# Mutations in a nanobody against a blue light sensor protein

Target, a blue light sensor protein from Sphingopyxis: MLISTLYVSRSRIEPTRATAAIADLVEVSIANNLRRDITGALLFTGAHFAQILEGREDVITALMKSIGRDERHDQLTVINQAPLKERIFHDWALAYNGPSLFIARHVARVLASPPGVDKQRTARWLTDTMLELMTV

Starting nanobody binder, numbered sequentially along the chain: QVQLVETGGGLVQPGGSLKLSCAASGSTSGIVAMGWYRQAPGKQRELVATMLRSGRIFSEDSVKGRFTISRDNAKNTVYLQMNSLKPEDTAVYYCNALKRQGIIIDYWGQGTQVTVSS

Predicted complex (target, then binder):
């Protein structure tokens, strides 16, 4: 079954080392995700990661366990996970690496929202914004 | 390459108004968002307002109701109408554009000074 997962997390990467660390992460991820038929996009804002992953449910579940153990981030929060009828992304790529406070503010807003309707609304805003920036 | 040029800054008294303009030129195809940030002396740069290509707007809470972002797509220009200005609004205002060319890339203007003082 094809699924889509969106998560956000807090980066543990030192700012002065971020450029090299992100390049290494992306190089490994491209190869591994291609082999596993995973598509999607990664964003890095300096302070946070946000990632959409599309693929087979069993493959994504295993990948999310590995992502959860990765010491380059913490406070991993799954924002949305749902069945996916057809892929939105053609490959997996780093979609953004930059200082845009606009993107970081959306991530922070989701993390700070109380559970329930408010968190659902802010998570939907983040999802819609990421898709608008990355696919259109 | 995208070039962003801000105009409209200056000195104004509290309660006054200014309208900032930011014109984008060069390779502007693929711009997915444009907006305004500001940086006061000794402070970090902060979001003021941004507009997505779809027209969706995001504004900092402290400027809602006083500042309005708008655009003219024919001119690749965004505007910031700033009303009821306060001394706290004193900062260099920077235009930003997000352009998708494979990866999304930030472009920044050189900034325009806004000073609110009696």
């Amino acid at each position: 079954m094809l699924i889509s997962t969106l998560y956000v997390s807090r980066s543990r990467i030192e700012p002065t080392r971020a450029t090299a660390a992100i390049a290494d992460l992306v190089e490994v991820s491209i190869a591994n995700n291609l082999r596993r038929d995973i598509t999607g996009a990664l964003l890095f804002t300096g302070a946070h990661f946000a990632q959409i992953l599309e693929g087979r449910e069993d493959v994504i579940t295993a990948l999310m366990k590995s992502i959860g153990r990765d010491e380059r981030h913490d406070q991993l929060t799954v924002i949305n996970q749902a069945p996916l009828k057809e892929r939105i992304f053609h490959d997996w790529a780093l979609a953004y690496n930059g200082p845009s406070l606009f993107i970081a503010r959306h991530v922070a807003r989701v993390l700070a929202s109380p559970p329930g309707v408010d968190k659902q609304r802010t998570a939907r805003w983040l999802t819609d914004t990421m898709l608008e920036l990355m696919t259109v | 390459q995208v070039q962003l040029v801000e105009t409209g800054g200056g000195l104004v008294q509290p309660g006054g108004s200014l309208k900032l303009s930011c014109a984008a030129s060069g390779s502007t195809s693929g711009i997915v968002a444009m907006g305004w940030y500001r940086q006061a002396p000794g402070k970090q740069r902060e979001l003021v307002a941004t507009m997505l290509r779809s027209g969706r707007i995001f504004s900092e809470d402290s400027v809602k109701g006083r500042f309005t972002i708008s655009r003219d797509n024919a001119k690749n220009t965004v505007y910031l109408q700033m009303n009821s200005l306060k001394p706290e609004d004193t900062a260099v205002y920077y235009c930003n554009a997000l352009k998708r060319q494979g990866i999304i890339i930030d472009y920044w203007g050189q900034g325009t000074q806004v000073t609110v003082s009696s």

All structures and outcomes here are computed predictions, not laboratory measurements.

## I to F at position 104

In the binder's CDR3 loop, I104 packs against target Y96 and L133 and shares a backbone hydrogen bond with A95. What does an aromatic ring do here?

Prediction: The effect is positive, and this design becomes the parent sequence. F104 loses the hydrogen bond but keeps both packing partners, probably covering their hydrophobic surface more fully.

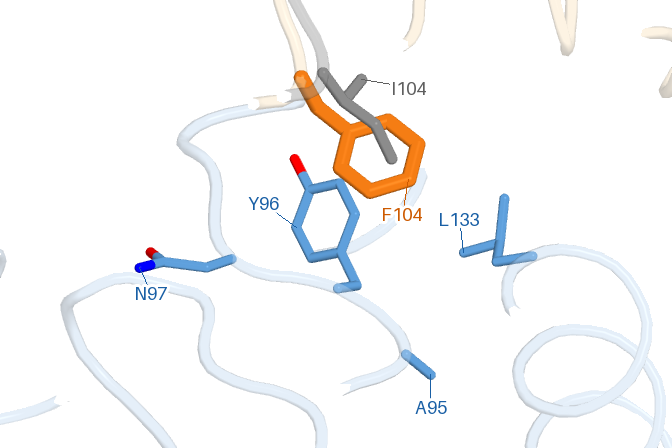
I to F at position 104 beside target Y96 and L133, with the old binder overlaid on the new pose (old side chain gray, new orange, target blue). Dashes in these pictures mark polar contacts in a single prediction; the text goes by what most predictions agree on, which may be fewer bonds.

## F to L at position 58

Binder F58, in CDR2, lies against target F102, R105, H106 and R109. How does a smaller hydrophobic residue fare?

Prediction: The effect is strongly negative. L58 trades target R105 for W125, and may fit this surface less snugly than the flat ring.

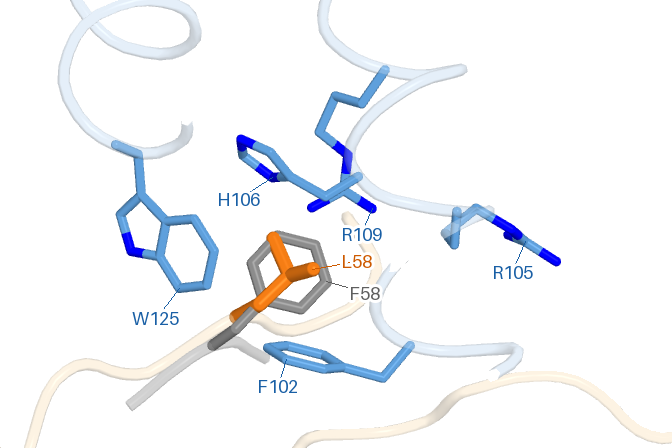
F to L at position 58, with target F102, R105, H106, R109 and W125.

## L to R at position 52, S to F at 54, L to V at 98

Binder L52 touches target F102 and E132, binder S54 hydrogen-bonds to E132, and binder L98 touches target S100. What follows when all three change?

Prediction: A large negative effect follows, with no reliable pose. Lost packing and a missing hydroxyl could both contribute.

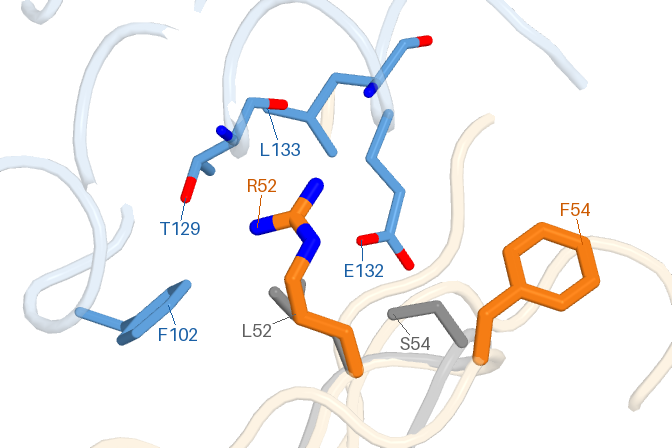
L to R at position 52 and S to F at 54, overlaid on the earlier pose near target F102 and E132.

## F to N at position 58

What if a small polar amide replaces the binder ring that meets target F102, R105, H106 and R109?

Prediction: The effect is sharply negative, and the binder's placement becomes uncertain. In these surroundings, asparagine probably leaves too much of the ring's space empty.

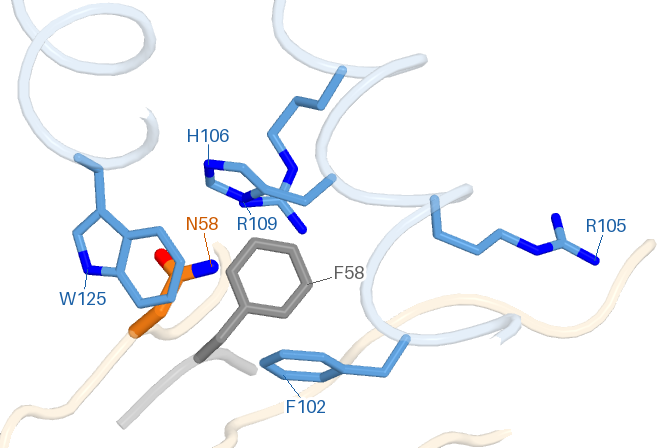
F to N at position 58, among target F102, R105, H106 and R109.

## R to K at position 53

Binder R53, in CDR2, only grazes target E132 and V136. Does the choice of positive side chain matter?

Prediction: The effect is neutral, so the parent sequence stays. K53 brushes target E132, suggesting that neither side chain contributes much here.

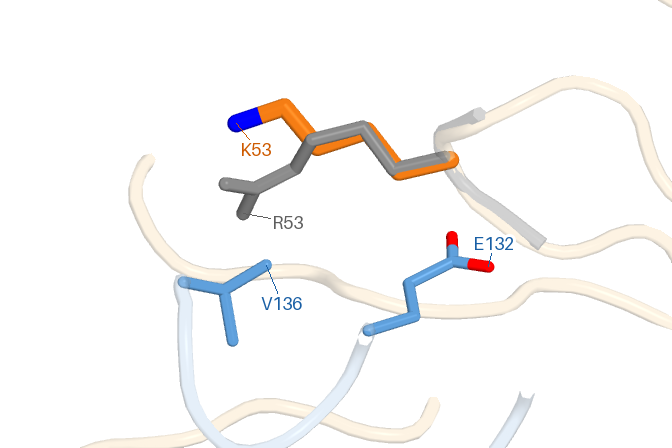
R to K at position 53, near target E132 and V136.

## R to M at position 53, R to L at 56, L to V at 98

Binder R56 packs against target W125 and D128, hydrogen-bonds to T129 and forms a salt bridge with E132. Binder R53 is peripheral, and L98 meets target S100. How do three hydrophobic replacements fare?

Prediction: Together they have a strongly negative effect. L56 retains only target D128. Losing arginine's polar bonds is a plausible cause, though that mutation is not isolated.

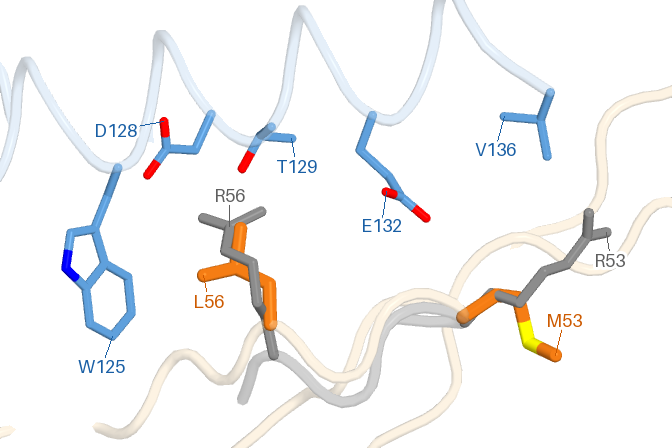
R to L at position 56 and R to M at 53, with target D128, T129 and E132.

## S to A at position 54, L to I at 98, R to Y at 100

Binder S54 hydrogen-bonds to target E132, binder L98 contacts target S100, and binder R100 bonds to target L133's backbone. What does this combination do?

Prediction: Its effect is heavily negative, leaving no dependable pose. Replacing two hydrogen-bonding side chains may loosen CDR2 and CDR3 together.

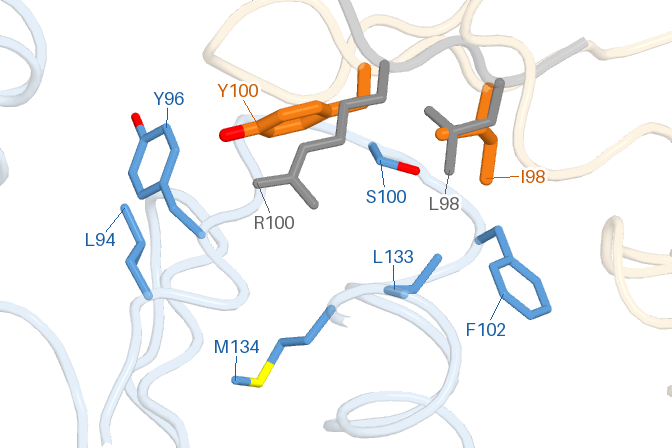
L to I at position 98 and R to Y at 100, near target S100 and L133.

## F to M at position 104

Binder F104 rests on target Y96 and L133. How does flexible methionine compare?

Prediction: The effect is strongly negative. M104 reaches the same partners, while binder L98 loses target S100. The contacts explain little, but the ring's rigid shape may matter.

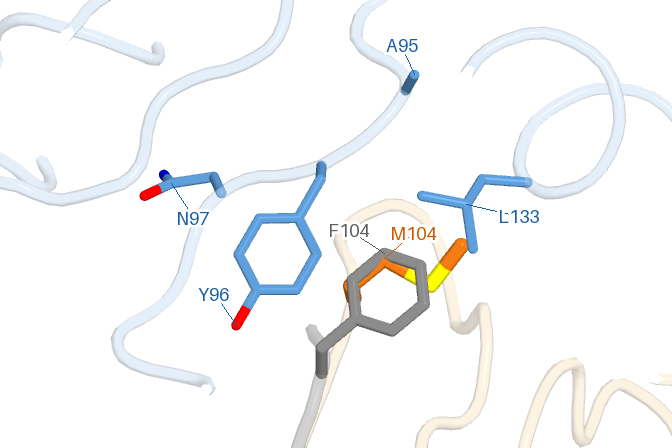
F to M at position 104, beside target Y96 and L133.

## L to I at position 98

Binder L98, in CDR3, leans on target S100. What happens when its branch moves nearer the backbone?

Prediction: A negative effect results. I98 contacts target F102 instead, perhaps because the different branching redirects the side chain.

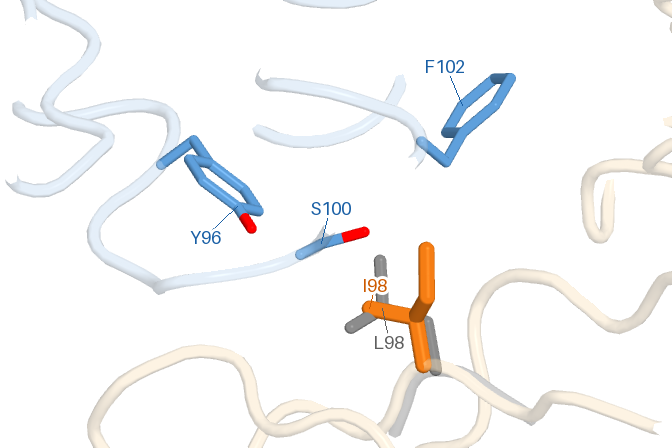
L to I at position 98, with target Y96, S100 and F102.

## V to Y at position 32, L to Y at 52, F to R at 58

Binder V32, in CDR1, touches target L133, while binder L52 and F58 both meet target F102. What comes of these larger side chains?

Prediction: The effect is very negative, and no trustworthy pose emerges. The tyrosines may crowd the interface, and arginine may repel target R105 and R109.

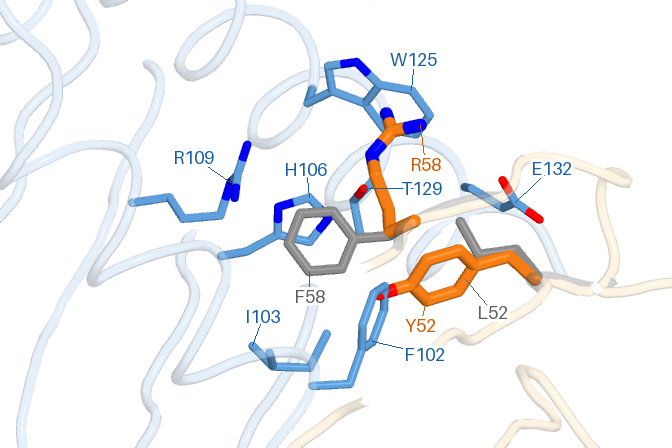
F to R at position 58 and L to Y at 52, overlaid on the earlier pose near target F102, R109 and E132.

## R to Q at position 56, L to N at 98, F to K at 104

Binder R56 pairs with target E132, while binder L98 and F104 pack against target S100, Y96 and L133. How does this redistribution of charge and polarity fare?

Prediction: A large negative effect appears, without a settled pose. The salt bridge and hydrophobic CDR3 packing are probably lost together.

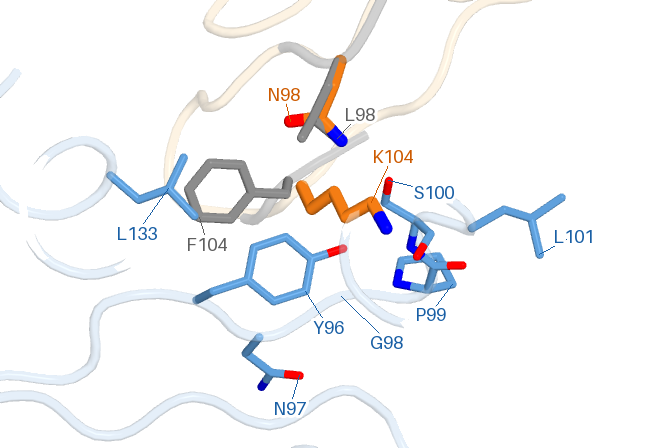
F to K at position 104 and L to N at 98, overlaid on the earlier pose near target Y96, S100 and L133.

## F to S at position 104

What if serine takes the place of the binder ring on target Y96 and L133?

Prediction: This mutation alone has a strongly negative effect, and the pose becomes unreliable. Serine is likely too small and polar for this patch.

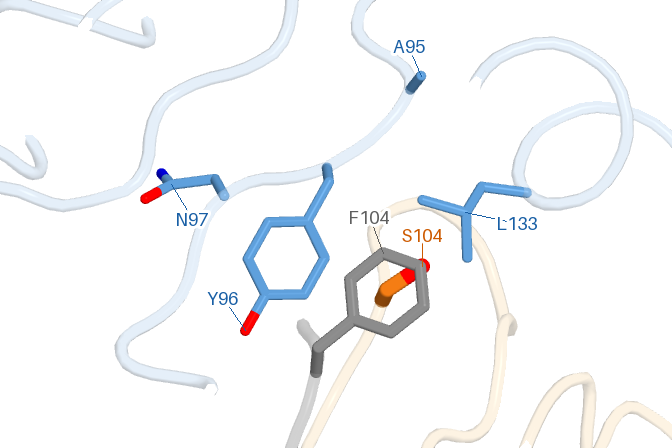
F to S at position 104, near target Y96 and L133.

## S to A at position 54, I to V at 57, L to Y at 98

Binder S54 bonds to target E132, binder I57 skims target W125, and binder L98 meets target S100. What results from trimming two side chains and enlarging the third?

Prediction: The effect is sharply negative. A54 merely packs against target E132, while Y98 touches target Y96 and bonds to N97's backbone. Binder Y37 loses target L101 and F102, so the new contacts may displace more useful ones.

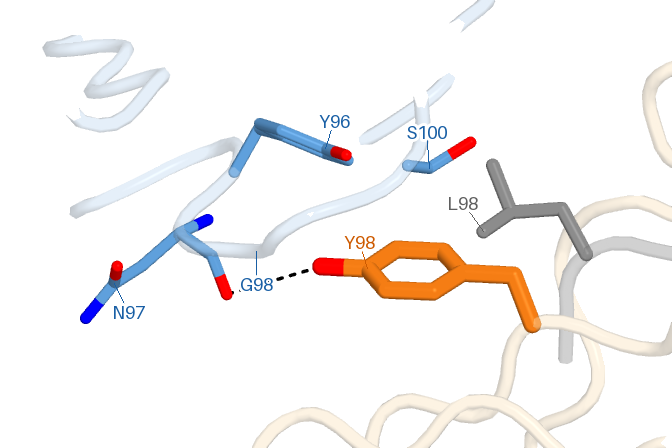
L to Y at position 98, with target Y96, N97 and S100.

## S to T at position 54, R to K at 56, F to D at 104

Binder S54 and R56 hold target E132, and binder F104 covers target Y96 and L133. How do two conservative mutations and a new acid fare?

Prediction: Their joint effect is strongly negative. T54 keeps a hydrogen bond to target E132, but K56 forms no salt bridge and D104 loses target L133. Either loss could contribute.

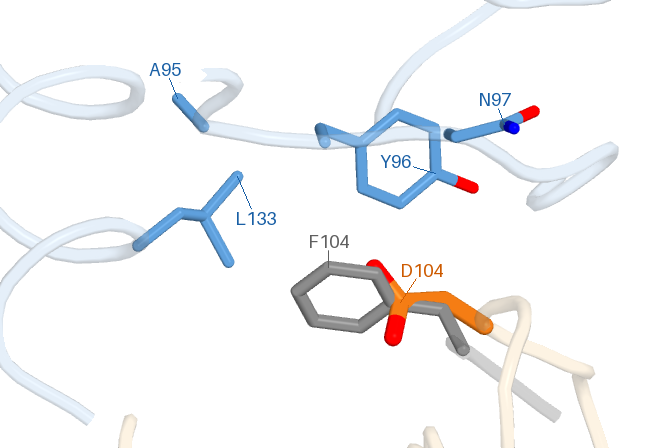
F to D at position 104, beside target Y96, N97 and L133.

## I to L at position 57

Binder I57, in CDR2, hardly reaches target W125. What does its isomer do?

Prediction: The effect is negligible, and the parent sequence is retained. L57 makes the same glancing contact, so its shape probably matters little.

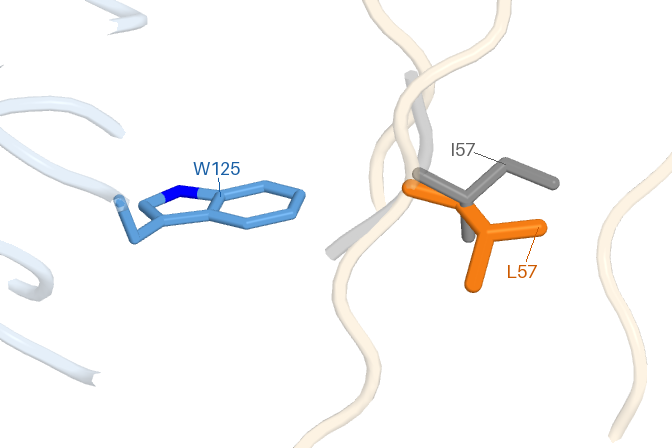
I to L at position 57, near target W125.

## A to V at position 33, T to G at 50, F to N at 58

Binder A33, in CDR1, has no steady contact. Binder T50 and F58 both touch target F102, and F58 also meets target R105, H106 and R109. What happens when they change together?

Prediction: The effect is positive, and all three mutations enter the parent sequence. V33 now packs against target F102, which G50 only brushes. N58 contacts target F102, R105 and H106 and hydrogen-bonds to R109, while binder S59's backbone bonds to R105.

Asparagine alone is strongly unfavorable, so its effect depends on one or both accompanying mutations. Repacking around target F102 may position CDR2 for the polar bonds.

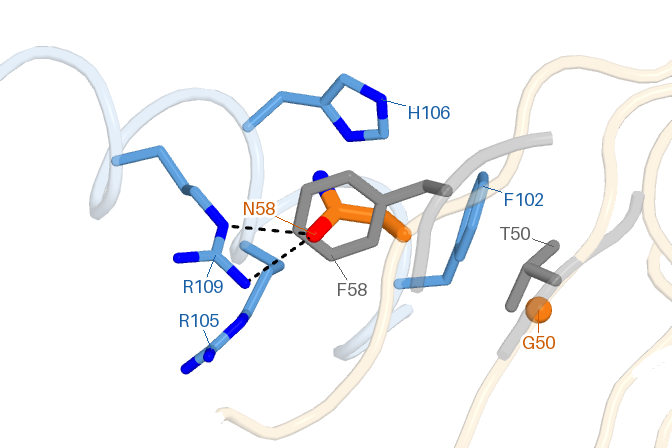
F to N at position 58 and T to G at 50, with target F102, R105, H106 and R109.

## G to R at position 30, V to A at 32, Q to E at 101

Binder V32 now touches target L133 and V136, while binder G30 and Q101 lack steady contacts. How does this design compare?

Prediction: A positive effect makes it the parent sequence. R30 hydrogen-bonds to target V136's backbone, A32 keeps only V136, and binder E101 still has no steady partner. Arginine's reach may help secure the target's chain end, though no mutation can be credited alone.

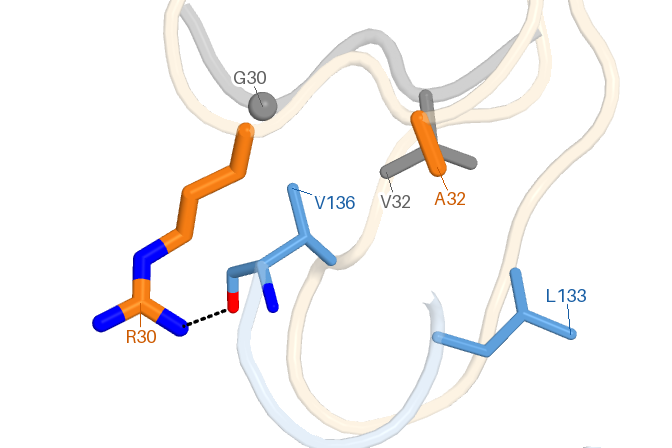
V to A at position 32 and G to R at 30, near target L133 and V136.

## R to V at position 56, S to W at 59, D to W at 106

Binder R56 engages target D128, T129 and E132. Binder S59's backbone bonds to target R105 and R109, and binder D106 grazes target P99. What do valine and two tryptophans bring?

Prediction: The effect is negative. W59 keeps the backbone bonds and W106 gains target Y96 and S100, but V56 makes only faint contacts. Its lost salt bridge and hydrogen bond may outweigh the gains.

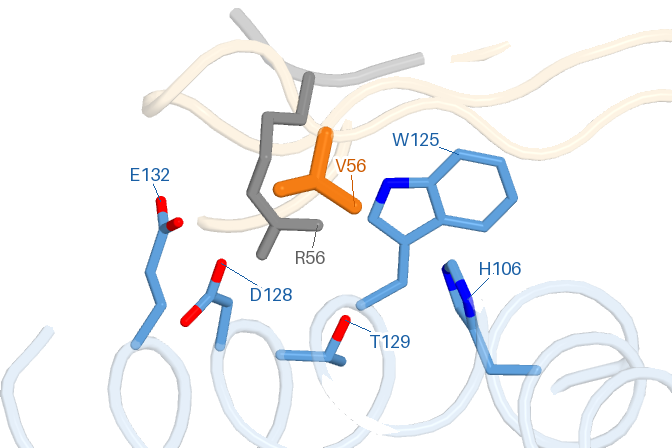
R to V at position 56, with target D128, T129 and E132.

## The final design and what this target wants

The best design carries the mutations to R30, A32, V33, G50, N58, E101 and F104, whose combined predicted effect relative to the start is strongly positive.

Final sequence: QVQLVETGGGLVQPGGSLKLSCAASGSTSRIAVMGWYRQAPGKQRELVAGMLRSGRINSEDSVKGRFTISRDNAKNTVYLQMNSLKPEDTAVYYCNALKREGIFIDYWGQGTQVTVSS

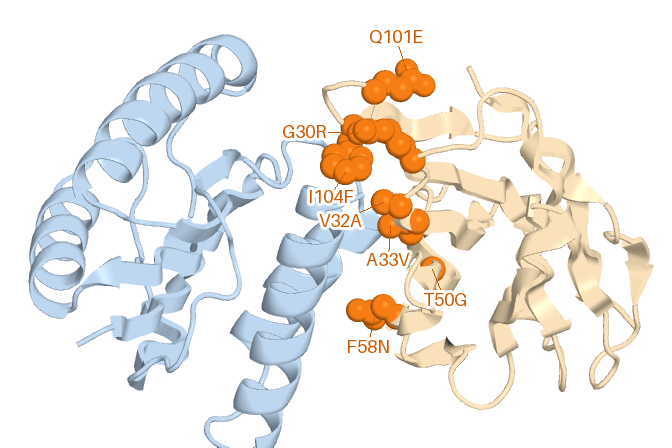
The final complex, with the target pale blue, the binder pale orange and side chains that differ from the start as orange spheres.

The predictions favor hydrophobic packing bordered by polar bonds. Target Y96 and L133 prefer phenylalanine at binder position 104, and leucine is preferred to isoleucine at 98. Target F102 is covered by binder V33, L47 and L52, with Y37 bonding to its backbone.

Target E132 suits the binder's S54 hydroxyl and R56 charge. Basic target R105 and R109 suit binder N58, the S59 backbone and the nearby acids E60 and D61, while binder R30 and R100 reach the target's chain end. Binder positions 53 and 57 tolerate conservative mutations.

The predictions disfavor flexible or polar residues at binder position 104 and combinations that replace S54 or R56. They also disfavor removing the ring at 58 on its own: asparagine is favored there only in the company of V33 and G50.